Side-chain swaps in a minibinder against a HIT family protein

The target is a HIT family protein from Castellaniella.

Target sequence: MTTASSRPTTAGQPDCPLCDKQLENTLWESPQLRIIHVPDTPFIGYVRLVWRAHVAEMSDLSAPEQQTLMHLVFQVEALQRQLLHPDKINVASLGNQVAHVHWHVIPRWRTDPCFPDAIWAPSKQTPEHQAAWQSHTDALQPRVHALHEAIRQIPH

Starting binder sequence: MSDNIHLVKIRKAGGKEIIVYIQNGFGLFAAGVMVKLKKISDDKFKVKIYYDIDALVPAVTVILEKNIEYEVRLSNGTILIIKVE

In silico complex, binder last:
Amino acid sequence: MTTASSRPTTAGQPDCPLCDKQLENTLWESPQLRIIHVPDTPFIGYVRLVWRAHVAEMSDLSAPEQQTLMHLVFQVEALQRQLLHPDKINVASLGNQVAHVHWHVIPRWRTDPCFPDAIWAPSKQTPEHQAAWQSHTDALQPRVHALHEAIRQIPH
Amino acid sequence: MSDNIHLVKIRKAGGKEIIVYIQNGFGLFAAGVMVKLKKISDDKFKVKIYYDIDALVPAVTVILEKNIEYEVRLSNGTILIIKVE
């Protein structure tokens, strides 16, 4: 057990989009992980934390690596709560399509297009609800910019 | 309906039709896929279809004309029937 997975493959995999040397929409970066925002989504404030090395599962990381990653997940969640005041935060690690450790941190409102369902569920809203949701998200854009700046300023 | 919100009708071949309203430039799940839509002219839309929330590269990108029903075939054998209204 002592080091069986202490050196996961750090070289990128050619077909893994999270192994790219530069990820689009990067807010914060260290030697171990990147924090990116998700554009073009009605789920405002959506952020992903992406482990830098190509590692498939959280249990392939050492305990200190797991703690480093989850600490930052919780810091992002706290900033989202402080700056956006959502009704809920969803925190999830999936990876069925991209087997490279990453976490989704997603602010949710009871009026968002999918609540209470996960964001991958079909929307149940009418055009009127979608227009109201767009107005809400437009009004929140200054706070989204503040969230992105707060993430950029996280101490290394 | 806002010029910024578009009605999409989509189903898997032989499956139930799903109606979703998608804000221009955004994506939502419908019929088991993520559908991202952007208006490029009065009657044409660029549509990107992804297999899952985790997918970062679309399975297919197509240009659809408004109010025309299309059959879109994915590499995993799925056939989607899609119309933007």

Nothing here was tested at the bench: all structures and effects on binding are a model's predictions.

The first mutant, F26Y, is predicted to leave binding essentially unchanged. Binder position 26 sits on the third strand, and either ring rests against the target's loop residues D40, T41 and P42. The added hydroxyl picks up no new partner, and the starting design remains the running best.

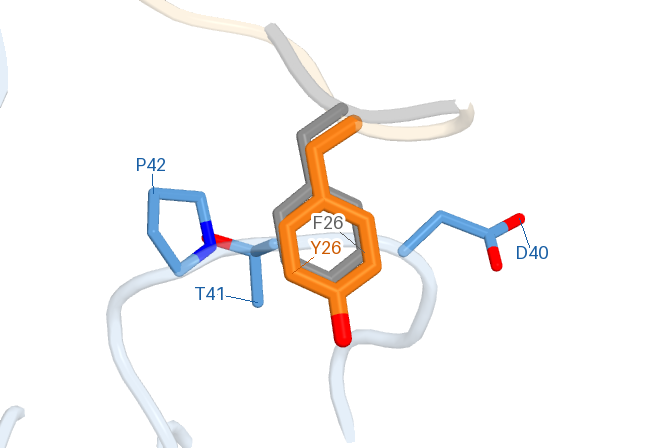
F26Y beside target D40, T41 and P42, with the old side chain in gray, the new one in orange and target residues in blue. These views use one predicted model apiece and draw its polar contacts as dashes; only those that persist from model to model count as bonds in the text.

With I53F, the modelled interface improves. The isoleucine, in a binder loop, touches target I119 and W120. Phenylalanine keeps these, reaches L94 and H104 too, and hydrogen-bonds through its backbone to target R48. The larger ring probably fills this mostly hydrophobic pocket more completely. Elsewhere, binder G27 gains a backbone-to-backbone hydrogen bond with target D40, and binder D54 settles against target H104. This mutant becomes the running best.

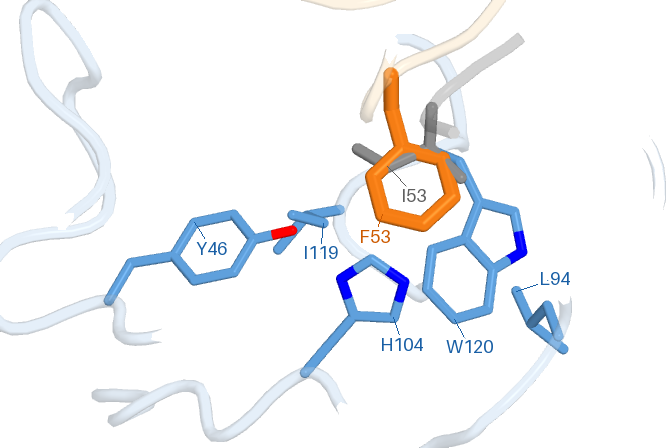
I53F among target Y46, L94, H104, I119 and W120.

F26L/D52Q is predicted to diminish binding sharply. Binder L26 still meets target D40, T41 and P42, and the binder's loop residue 52 still lies against target Q97, though without its negative charge. Binder L28 gains contact with target P113, but the salt bridge between binder K36 and target D40 disappears. That loss may matter, yet this mutant cannot show which swap is responsible. Neither is kept.

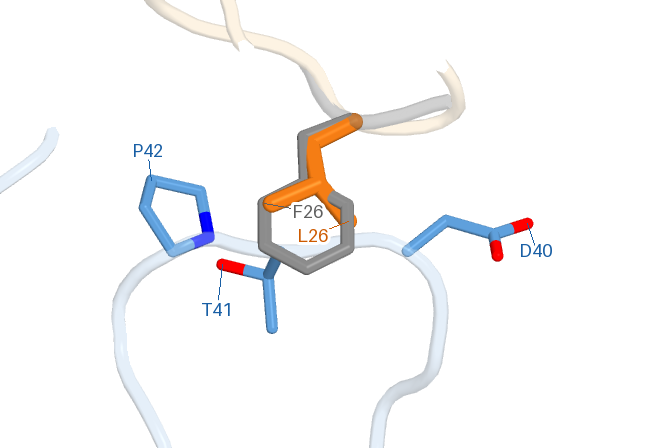
F26L beside target D40, T41 and P42.

F26M/I68K is predicted to boost binding. The flexible methionine covers the same target residues as the ring it replaces, and binder D54 now nestles against target H102. Position 68, on the binder's seventh strand, has no lasting contact with the target before or after. These small differences do not clearly explain the gain or assign it to either swap. Both go into the running best.

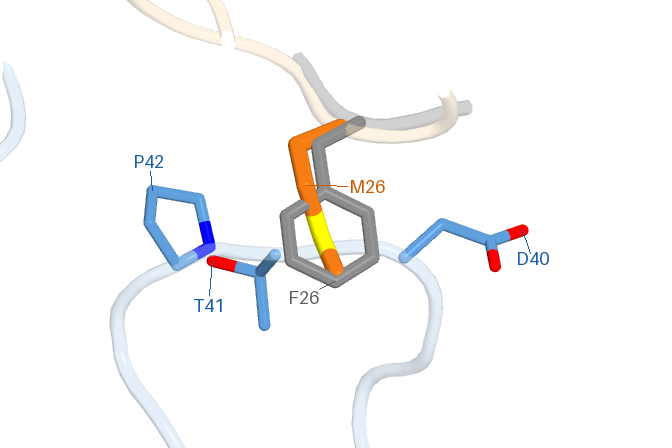
F26M beside target D40, T41 and P42.

The modelled interface improves with I18V/G27Y. Binder residue 18, on the second strand, makes no persistent target contact in either form. On the third strand, G27 offers only its backbone hydrogen bond to target D40, whereas tyrosine lies along D40, T41, P42 and F43 and hydrogen-bonds to T41. Binder L28 gives up its contact with target P42. A ring covering this much of the loop is the likelier source of the gain, although it is not tested alone. Both swaps are carried forward.

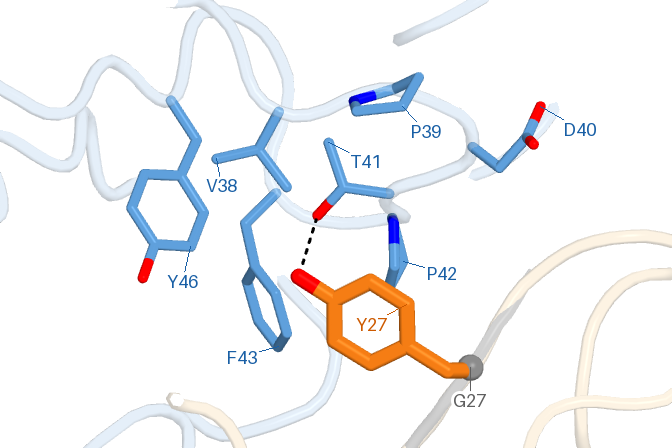
G27Y along the target stretch from V38 to F43, with Y46 nearby.

F53K is predicted to diminish binding severely. The model can no longer place the binder with confidence, so there are no new contacts to read. Plausibly, a charged, slender lysine is a poor substitute for a ring enclosed by target L94, H104, I119 and W120, since burying a charge is costly. The running best keeps F53.

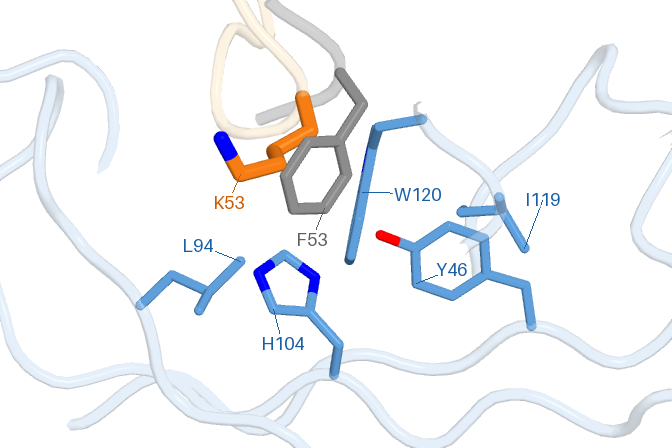
F53K with target Y46, L94, H104, I119 and W120.

With Y27F/D52Q, the modelled interface deteriorates greatly. Lacking the hydroxyl, binder F27 has no hydrogen bond to target T41. It leaves P42 and F43, touches V38, D40 and T41, and bonds backbone to backbone with D40. Binder Q52 stays against target Q97, while binder L28 loses target P113 and binder D54 packs less closely on target H102. The hydroxyl may help position the ring, but D52Q has now appeared in two heavy losses and could be the cause. Both swaps are dropped.

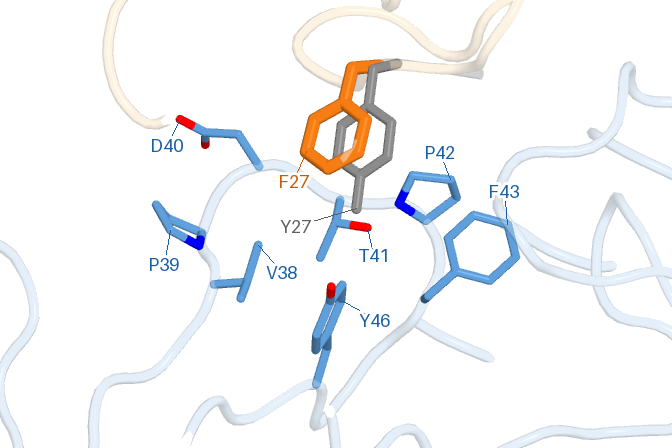
Y27F along target V38 to F43, with Y46 nearby.

A large drop in binding is predicted for G25K. The glycine, on the binder's third strand, only grazes target D40, and the lysine mutant has no reliable docked position. Contacts therefore cannot explain the result. Glycine may permit a backbone shape or close approach that lysine does not, and it stays.

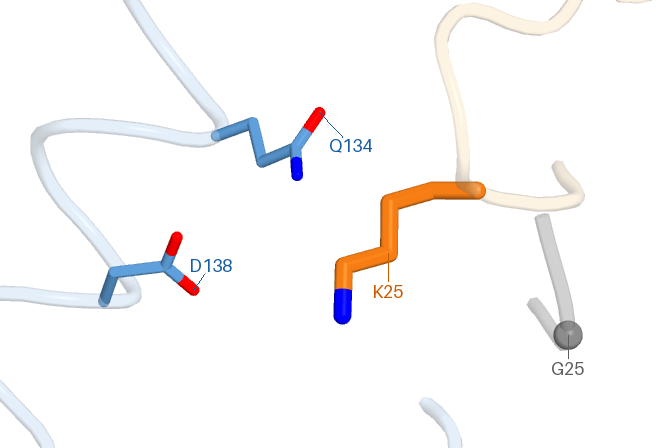
G25K laid onto the running best's pose, with target Q134 and D138.

Q23H/Y51W makes the modelled interface deteriorate markedly. On the binder's second strand, Q23 leans on target Q134; histidine adds a hydrogen bond there and also touches Q130. Binder loop residue 51 just brushes target Q97 with either ring. Meanwhile, binder N4 loses its own hydrogen bond to Q134, and binder Y27 and L28 both leave target F43. The new bond apparently comes at the expense of existing contacts, though the blame cannot be divided. Neither swap is retained.

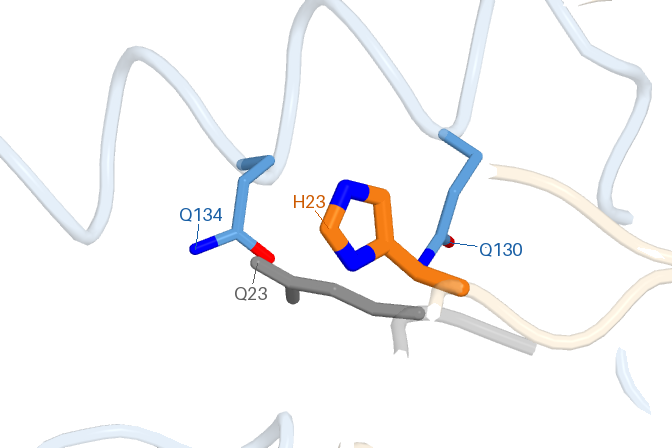
Q23H beside target Q130 and Q134.

M1L/M26F is predicted to diminish binding. At the binder's N terminus, leucine reaches target P127, where methionine has no stable contact. Binder F26 meets the usual D40, T41 and P42, but its neighbour Y27 loses target P42 and F43. Two adjacent rings may compete for this loop, although M1L could also contribute. The running best keeps both methionines.

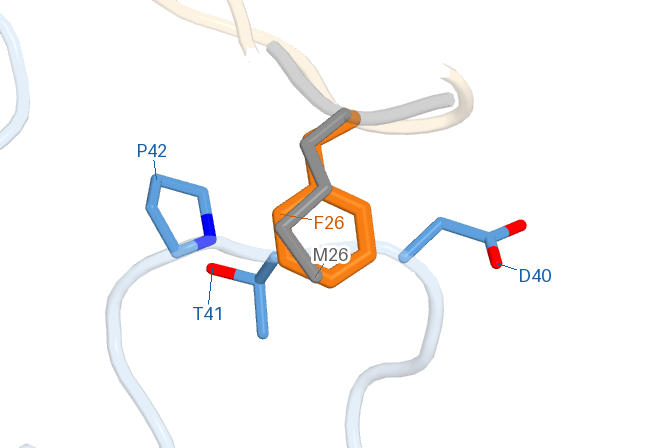
M26F beside target D40, T41 and P42.

The modelled interface deteriorates sharply with F29R. The phenylalanine, on the binder's third strand, lies against target W120 and A121. Arginine keeps both and adds a hydrogen bond to the W120 backbone. However, binder Y21 loses its backbone hydrogen bond to target Q130, and binder Y27 loses its bond to T41 and its contact with P42. A nonpolar ring seems to suit this patch better, perhaps by seating the binder so that distant contacts can form. F29 stays.

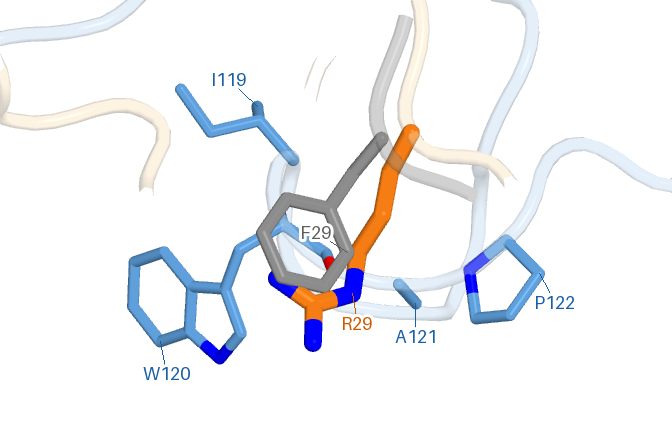
F29R beside target I119, W120, A121 and P122.

For Y27H/F53W, the prediction is greatly diminished binding. Binder H27 hydrogen-bonds to the backbone of target D40 and touches T41, covering less of the loop than tyrosine. Binder W53 contacts the same pocket residues as phenylalanine but lacks the backbone bond to target R48. Binder M26, L28 and F29 also lose target P42, S123 and A121, respectively. The histidine may be too small, the tryptophan too bulky, or both, and the pair is discarded.

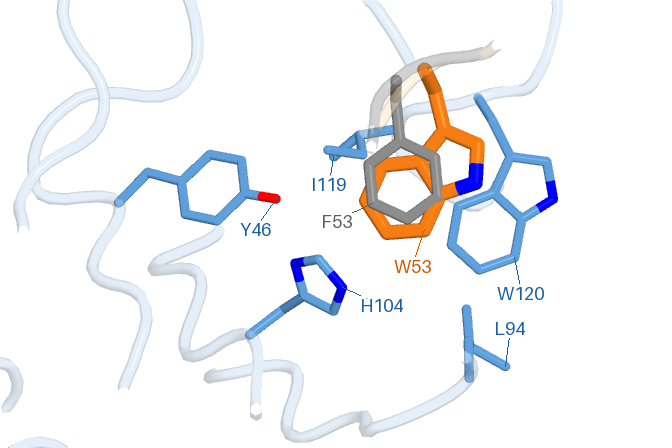
F53W among target Y46, L94, H104, I119 and W120.

N4Y is predicted to diminish binding substantially. The asparagine, in the binder's N-terminal loop, sits against the target's helical residue Q134 and hydrogen-bonds to it, while tyrosine hardly reaches it. A compact amide appears better matched to this glutamine than a long aromatic side chain. N4 is kept.

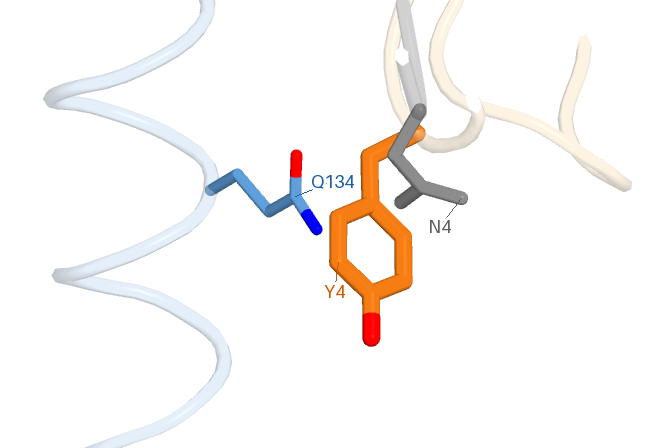
N4Y beside target Q134.

With F53Y, the modelled interface deteriorates dramatically. Binder Y53 retains target L94 and W120 but loses H104, I119 and the backbone bond to R48. Binder Y27 also loses its bond to target T41 and its contacts with P42 and F43. Since only a hydroxyl is added, the pocket probably has little room for extra length or polarity, and the misfit seems to spread across the interface. F53 remains.

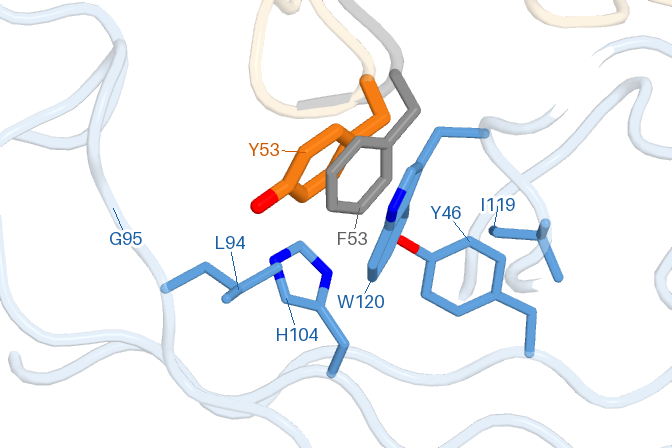
F53Y among target Y46, L94, G95, H104, I119 and W120.

M26L is predicted to leave binding about level. Leucine covers target D40, T41 and P42 as methionine does, though binder D54 packs less closely on target H102. This tolerance points toward D52Q as the trouble in F26L/D52Q, with the caution that the surrounding sequence has since changed. The running best keeps M26.

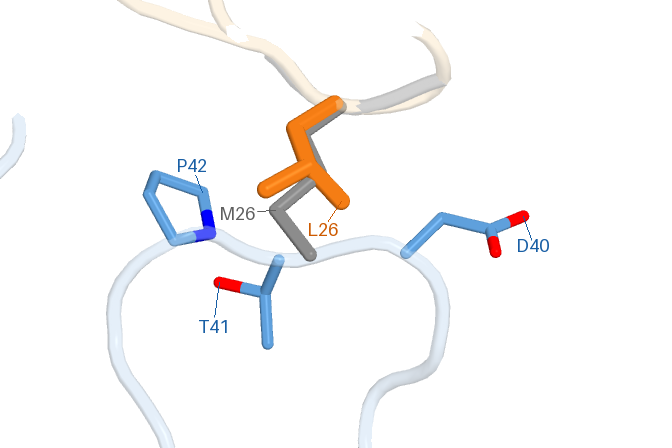
M26L beside target D40, T41 and P42.

The overall best design carries I18V/F26M/G27Y/I53F/I68K. It is predicted to bind far better than the start, and its interface is modelled with confidence.

Final binder sequence: MSDNIHLVKIRKAGGKEVIVYIQNGMYLFAAGVMVKLKKISDDKFKVKIYYDFDALVPAVTVILEKNKEYEVRLSNGTILIIKVE

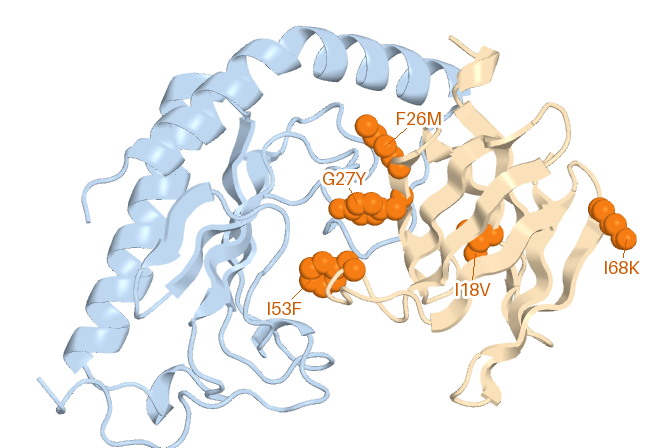
The final complex, with the target in pale blue, the binder in pale orange and side chains that differ from the start as orange spheres.

Against this target, the predictions favor phenylalanine at binder position 53, in the pocket formed by target L94, H104, I119 and W120, over isoleucine, lysine or tyrosine. Beside it, the best design has D54 hydrogen-bonding to target H102 and H104, and D52 against target Q97. D52 looks worth preserving, though it is never swapped alone.

Along the target's D40 to F43 loop, the predictions favor tyrosine at binder 27, with ring contact and a hydrogen bond to T41, on evidence from paired swaps. Position 26 is more forgiving, with methionine or leucine serving next to that tyrosine. Binder L28 adds nonpolar contact with target F43, and binder K36 pairs with target D40. The model also prefers phenylalanine at binder 29 against target W120, glycine at 25, and a small amide at 4 facing target Q134. It disfavors positive charge at 25, 29 or 53, a tyrosine at 4, and new hydrogen bonds that come with lost contacts elsewhere.